# Designing a minibinder against TsaE

TsaE, here from Gammaproteobacteria, is a protein involved in making the tRNA modification threonylcarbamoyladenosine.

Target sequence: MQALGARLARALQAPPAGGCIIYLHGELGAGKTTLVRAILQGLGVSGRIKSPTYTLVEPYALPGGAMAYHFDLYRLADPEELEFLGVRDYFAADALALVEWPERGEGVLPAADVHIHIRYAEGGEGREVLLTPVAGGRHAWLATV

Starting binder, 68 residues: SNPKELRFREEKDAKGNTVYTFIYVDADGNTQEQTYTVDKDDKDVTEITFEFTDPDGNELTIDLPLPQ

A model of the two together, with the target as the first chain:
Amino acid sequence: MQALGARLARALQAPPAGGCIIYLHGELGAGKTTLVRAILQGLGVSGRIKSPTYTLVEPYALPGGAMAYHFDLYRLADPEELEFLGVRDYFAADALALVEWPERGEGVLPAADVHIHIRYAEGGEGREVLLTPVAGGRHAWLATV
Amino acid sequence: SNPKELRFREEKDAKGNTVYTFIYVDADGNTQEQTYTVDKDDKDVTEITFEFTDPDGNELTIDLPLPQ
């Protein structure tokens, strides 16, 4: 997870820079939050990276002035709660949004640019990670991977 | 260019080495795997490189930074 997170962070920094909405899918404990931490650390986020499971969203300032937002919607009762958080500001054109449990926000969340699926590898403690770009999405940075 | 799915696997082998696998579609449209095993005792490897040609004929390089 650390190696992949560092690689994705490197790709996300490649020109042209821009915002991206990434949905993370996987069972509880599959490694979604671990991958998010690795991405944020690779982007130069210093200090404590805490899970937003109860706060729903945690903002991070990136070097260069852009923002990243880590969403964990596991406890979201009603997608309209995202409206009260002002979710449109978090999906500004330059922002990186990393969204765990995106199905909980169906109807309110904007469309993803990329889907990441994480599962256990067969027969072990290993992980398999599938990155699926969405047609028309902001994923040119994947071509530099 | 059209977006492409990327698939990665990370596992431990029986000796405790870390096995990284990149799964891709080659220029002929066939699914391929490239695997790199990092010896658990080798601290000198800080990055591994996967090179391939995608279905559109583009030559691509993926450099995977390894945790220290």

The site comprises the target's N-terminal helix, an exposed strand from G126 to P133, and its C-terminal tail. The binder's first strand pairs with that target strand, while its fifth lies against the helix. Each step makes one or more replacements in the running best. All structures are models, and every gain, loss or tie in binding is computed rather than measured.

## Step 1: D63->S

Problem: Binder D63, in strand 5, hydrogen-bonds through its backbone to target R7. What does serine do here?

Solution: Predicted affinity holds steady, and the starting design remains the running best. The bond survives, probably because it needs no particular side chain.

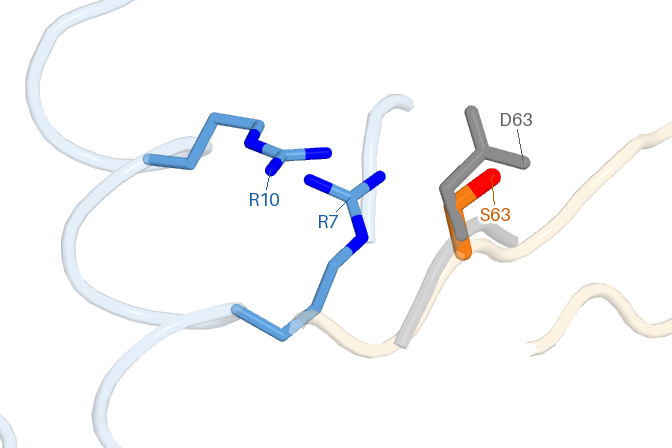
D63->S near target R7 and R10, with the old side chain gray, the new one orange and target residues blue. Dashes in these pictures mark polar contacts in a single prediction; a bond that most other predictions lack is treated as absent in the text.

## Step 2: F8->Y

Problem: Binder F8, in strand 1, rests against target L4 and L131 and pairs backbones with V129. What happens when its ring gains a hydroxyl?

Solution: Predicted affinity rises sharply, making this the running best. Tyrosine keeps the pairing and the L4 contact but leans on V129 instead of L131. Binder L6 reaches target L142, while contacts with V145 and T132 fade. The hydroxyl shows no hydrogen bond to the target, and this modest repacking does not explain so large a gain.

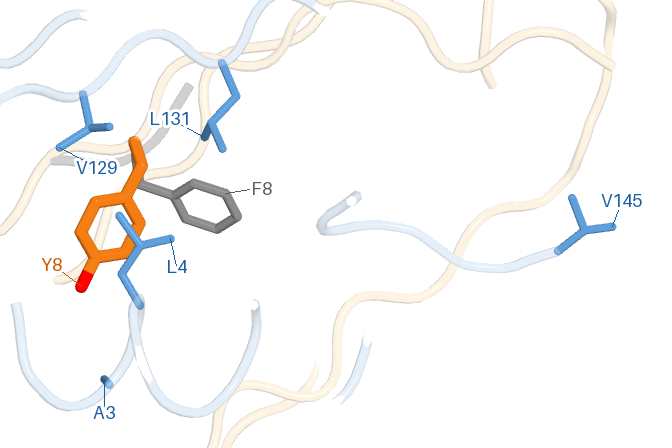
F8->Y among target L4, V129 and L131.

## Step 3: Y8->W

Problem: Binder Y8 sits against target L4 and V129. How does a larger aromatic ring fare?

Solution: Computed binding goes down steeply, so tyrosine stays. Tryptophan has the same partners and backbone pairing, leaving the loss unexplained by contacts. Its double ring may fit poorly between helix and strand.

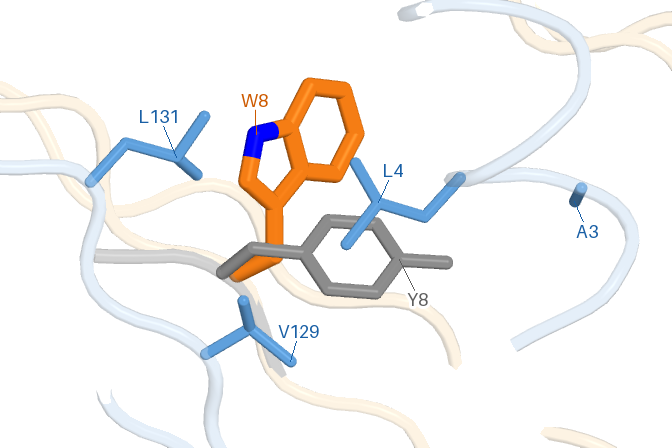
Y8->W beside target L4, V129 and L131.

## Step 4: E10->A and E47->Q

Problem: Binder E10, in strand 1, hydrogen-bonds to the backbone of target M1 and pairs with R127. Binder E47, in strand 4, forms a salt bridge with target R10. What follows from removing both charges?

Solution: The pair is predicted to destabilize the complex severely and is dropped. The binder can no longer be placed reliably. Alanine cannot make a side-chain hydrogen bond and glutamine cannot form a salt bridge, so either could be responsible.

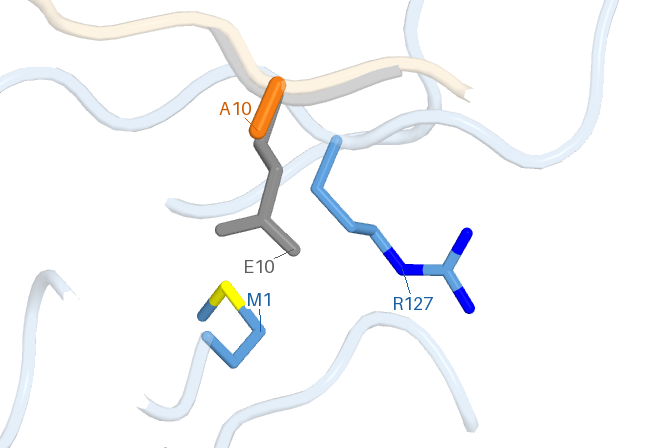
E10->A near target M1 and R127, with the variant laid onto the earlier pose.

## Step 5: E5->S

Problem: Binder E5, in strand 1, lies against target L130. What does a shorter, neutral residue do?

Solution: Predicted affinity is about the same, and the running best stands. Serine only grazes target L130 through P133, and binder L6 leaves target L142. New hydrogen bonds from binder N2 to the backbone of target H139 and A143 may compensate.

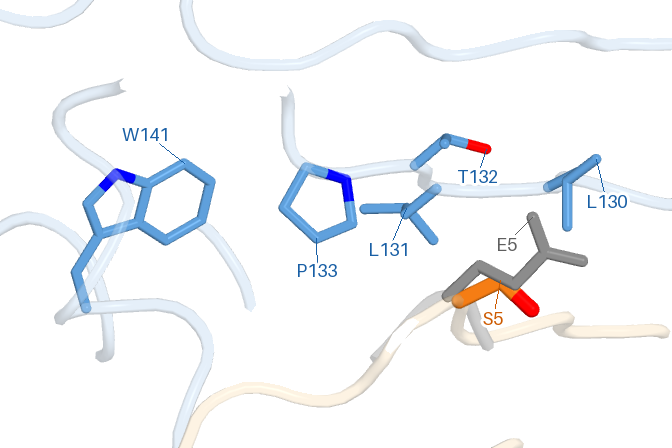
E5->S beside target L130 through P133.

## Step 6: E5->Q and L64->A

Problem: Binder E5 contacts target L130, and binder L64, in strand 5, contacts target A3. What if the first loses its charge and the second shrinks?

Solution: Predicted affinity falls a long way, and neither replacement is kept. The binder shifts, with its L6 moving from target L142 to V145. Glutamine adds a hydrogen bond to target T132, and alanine still touches A3. Lost leucine bulk may unsettle the fit against the helix, but the two effects cannot be separated.

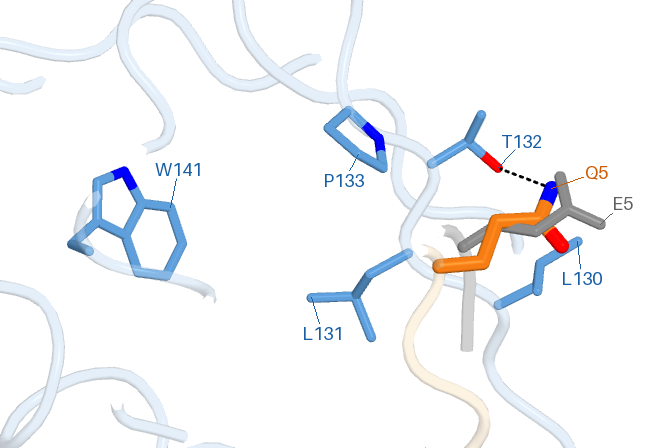
E5->Q beside target L130 and T132.

## Step 7: E11->W

Problem: Binder E11, in strand 1, only brushes target A121 and G126. What does tryptophan do there?

Solution: Computed binding is essentially unchanged, so the replacement is set aside. The ring merely skims G126, apparently finding little surface to cover. Binder R9 moves off target A121 and takes over from binder R7 in lying against target E128.

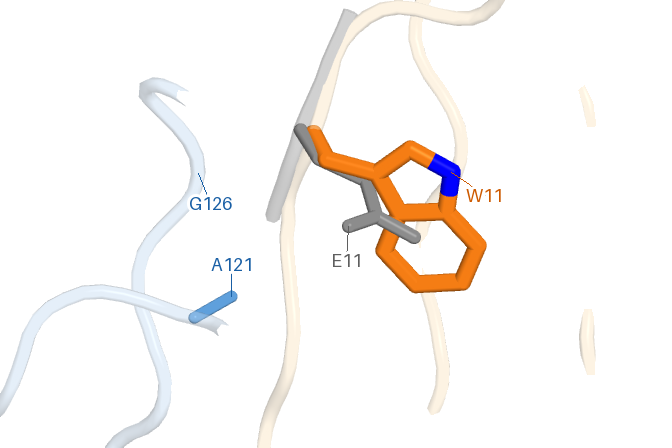
E11->W near target A121 and G126.

## Step 8: S1->M

Problem: Binder S1, at the N-terminus, has no lasting hold on the target. How does methionine compare?

Solution: Predicted affinity decreases, and serine is retained. Methionine makes only glancing contact with target A143, while binder L6 and R7 lose their packing against target L142 and E128, respectively. The cost may therefore be indirect.

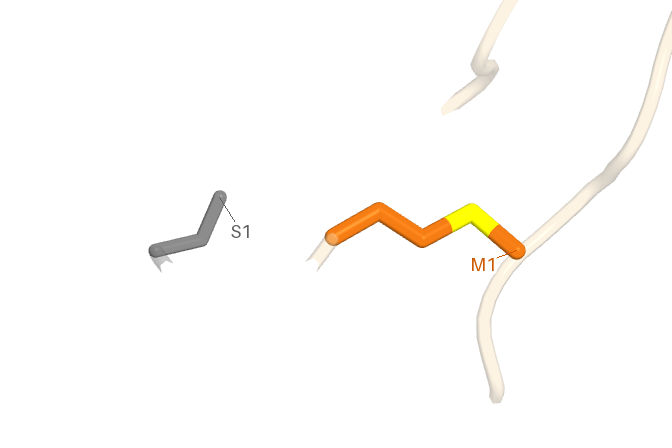
S1->M, with the old binder laid onto the new pose and no target residue close enough to draw.

## Step 9: T61->N

Problem: Binder T61, in strand 5, lightly touches target R7 and T144. What changes with asparagine?

Solution: The replacement leaves predicted affinity level and is not adopted. Asparagine has the same faint contacts, suggesting that neither side chain contributes much. Binder L6 loses target L142 at no evident cost.

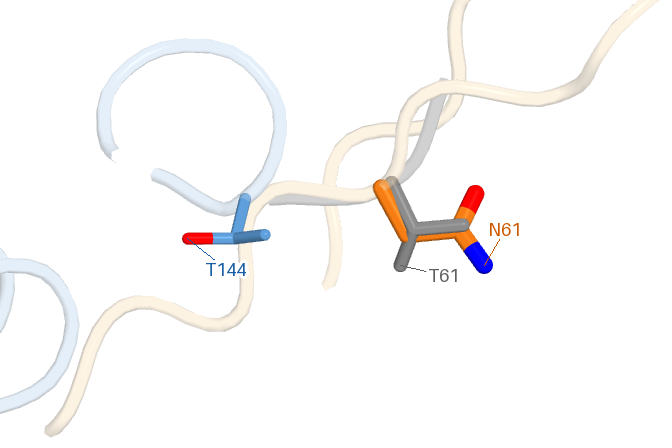
T61->N beside target T144.

## Step 10: R7->I and E11->W

Problem: Binder R7, in strand 1, lies against target E128 and forms a salt bridge with it. Binder E11 brushes target A121 and G126. What happens when both become hydrophobic?

Solution: Predicted affinity increases, and both replacements enter the running best. Isoleucine covers target E128 and L130, tryptophan skims G126, and binder R9 shifts from target A121 toward E128. Since E11->W alone was neutral, R7->I probably drives the gain. Branched isoleucine favors strands and suits a leucine neighbor, while binder R9 supplies a salt bridge to E128.

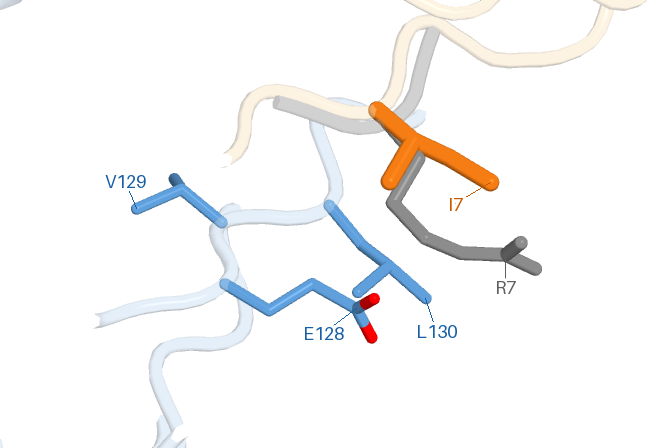
R7->I against target E128, V129 and L130.

## Step 11: D63->P

Problem: The backbone of binder D63 hydrogen-bonds to target R7. What is the effect of proline's rigid ring?

Solution: Computed binding scarcely moves, and aspartate stays. The hydrogen bond disappears, but proline rests against target R7, so packing may make up for it.

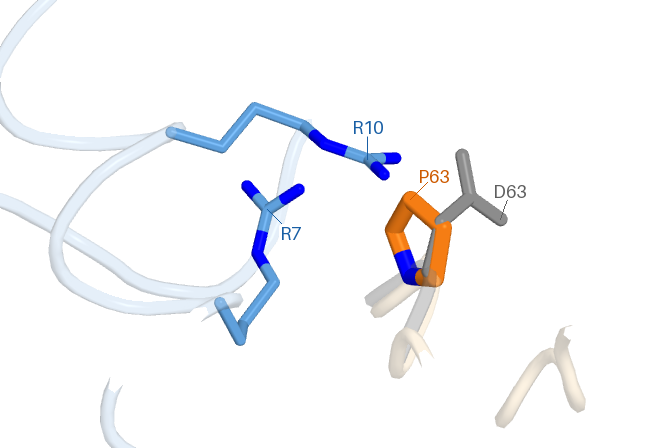
D63->P near target R7 and R10.

## Step 12: Y8->F and R9->N

Problem: Binder Y8 contacts target L4 and V129, while binder R9 lies along target E128 in a salt bridge. What does this double replacement do?

Solution: Predicted affinity falls drastically, leaving the running best in place. No dependable binding arrangement emerges. Short, neutral asparagine would remove strand 1's remaining salt bridge to E128, a plausible cause, though this step alone cannot assign blame.

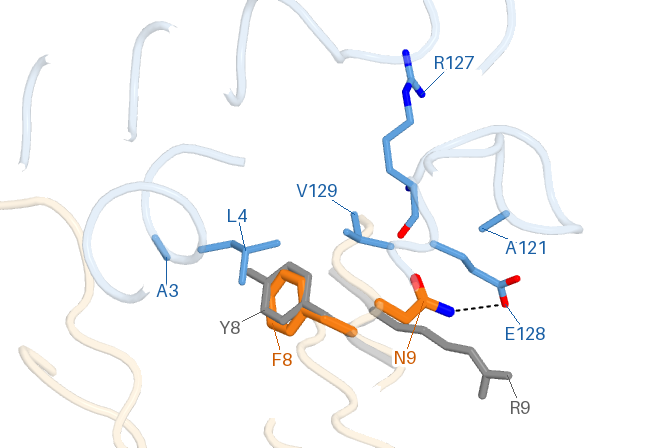
Y8->F and R9->N near target L4, E128 and V129.

## Step 13: L64->D and P65->W

Problem: Binder L64 touches target A3, and binder P65 nestles against target A6, R7 and R10. How do an acid and a large ring fare on this helix?

Solution: Computed binding goes down heavily, and both are discarded. The model cannot settle on a position for the binder. Aspartate may put a charge against a nonpolar patch, tryptophan may crowd the helix, or both.

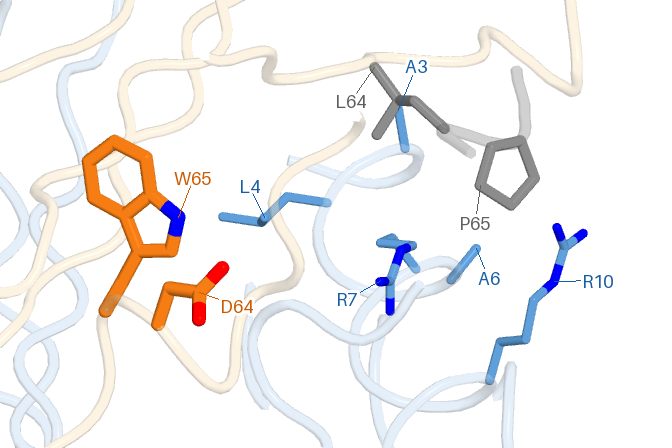
L64->D and P65->W near target A3, A6, R7 and R10, with the variant laid onto the earlier pose.

## Step 14: E59->Q and P67->I

Problem: Binder E59, in strand 5, makes no consistent target contact, while binder P67, in the tail, touches target Q2 and A3. What comes of replacing both?

Solution: Predicted affinity is roughly preserved, and the running best is unchanged. Isoleucine loses hold of the helix, and glutamine grazes target T144 and V145. Binder T61 pairs backbones with target T144 and binder I62 reaches A143, possibly offsetting the loss.

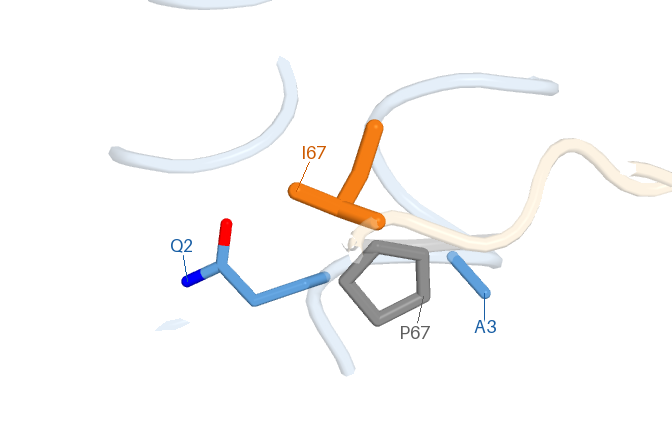
P67->I near target Q2 and A3.

## Step 15: I62->L

Problem: Binder I62, in strand 5, leans on target R7. Does moving the side-chain branch matter?

Solution: Computed binding stays much the same, so isoleucine remains. Leucine keeps the contact, suggesting that either shape can lie along the arginine's nonpolar stem.

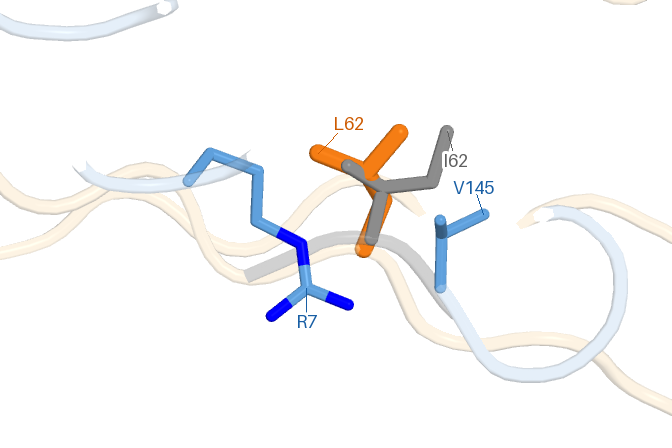
I62->L near target R7 and V145.

## Step 16: Y8->F

Problem: Binder Y8 contacts target L4 and V129. What happens when its hydroxyl alone is removed?

Solution: Predicted affinity shows no real change, and tyrosine is kept. Phenylalanine holds the same contacts, and binder T61 pairs with target T144. The hydroxyl thus seems dispensable here, and the gain in step 2 may depend on the surrounding sequence. This also points to R9->N, alone or in combination, as the cause of the loss in step 12.

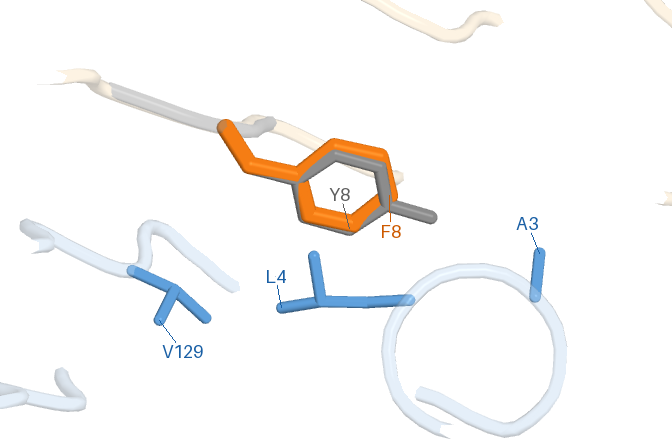
Y8->F beside target A3, L4 and V129.

## Step 17: E10->K and Y20->P

Problem: Binder E10 hydrogen-bonds to the backbones of target M1 and R127. Binder Y20, in strand 2, brushes target A3. What do lysine and proline do?

Solution: Together they are predicted to destabilize the complex greatly, and neither is carried forward. The binder's placement becomes uncertain. Lysine brings positive charge to the start of a helix, where acids are generally favored, and proline may disrupt the binder's sheet. Either could account for the loss.

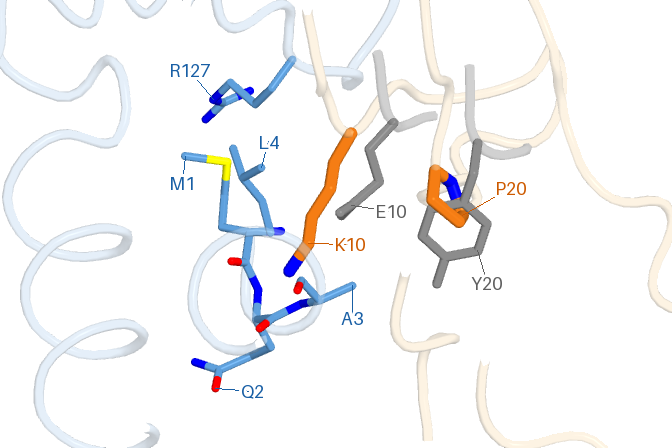
E10->K and Y20->P near target M1, A3 and R127, with the variant laid onto the earlier pose.

## Step 18: P65->S

Problem: Binder P65, in strand 5, sits against target A6, R7 and R10. How does a small polar residue compare?

Solution: Predicted affinity falls, so proline stays. Serine only skims target A3 and R10. Binder E47 loses its salt bridge to target R10 and binder P67 leaves A3, although binder N2 gains a hydrogen bond to target A143. Proline's compact ring probably holds this region against the helix.

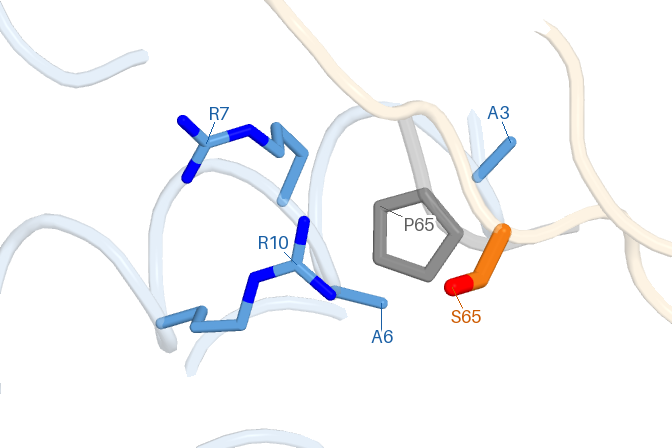
P65->S beside target A3, A6, R7 and R10.

## Step 19: P3->I

Problem: Binder P3, in the N-terminal loop, lies loosely near target P133 and A143. What does isoleucine do?

Solution: Computed binding goes up, and this becomes the running best. Isoleucine settles against target P133. Binder E5 gains a hydrogen bond to target T132, and binder N58 and L60 meet target V145 and A143, respectively. Better hydrophobic contact with P133 may help seat this end of the interface.

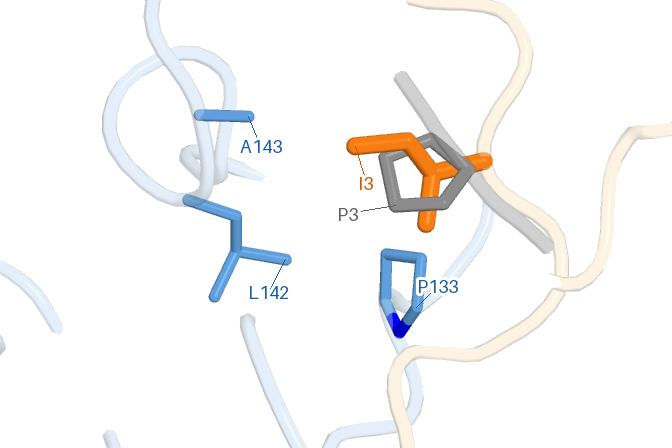
P3->I near target P133, L142 and A143.

## The final design

The best design overall carries P3->I, R7->I, F8->Y and E11->W. Its predicted affinity is far above the starting design's, and its interface is modelled with confidence.

Final sequence: SNIKELIYREWKDAKGNTVYTFIYVDADGNTQEQTYTVDKDDKDVTEITFEFTDPDGNELTIDLPLPQ

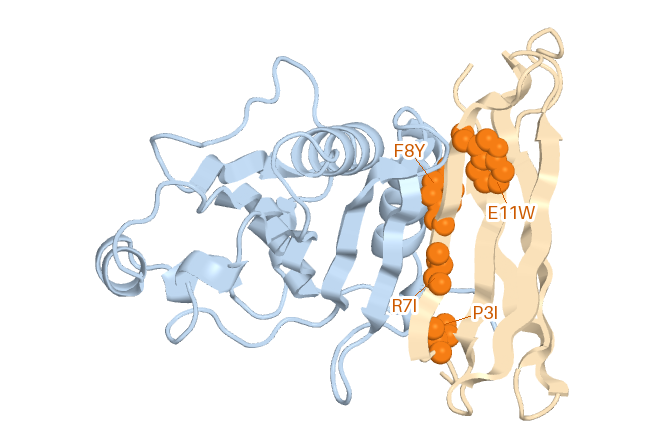
The final complex, with the target pale blue, the binder pale orange and side chains that differ from the start as orange spheres.

## What this target wants

The predictions favor a binder strand whose positions 6, 8 and 10 pair with the backbones of target L131, V129 and R127. Along it, they favor isoleucine at 3 against target P133, isoleucine at 7 over target L130, and tyrosine at 8 against target L4 and V129, though phenylalanine ties in a later design. Binder L6 contacts target L131 and L142 but was never varied.

On the helix, the models favor compact proline at binder position 65, with leucine at 64 and isoleucine or leucine at 62. They also support keeping binder R9 for target E128, E10 for the backbone of target M1, and E47 for target R10. Evidence for these three charges and for L64 comes from paired replacements, so their individual importance is less certain.

Binder positions 5, 11, 61 and 63 tolerate the single replacements tried. The predictions disfavor tryptophan at 8, serine at 65 and methionine at 1, along with combinations that strip those charges or remove the leucine facing the helix.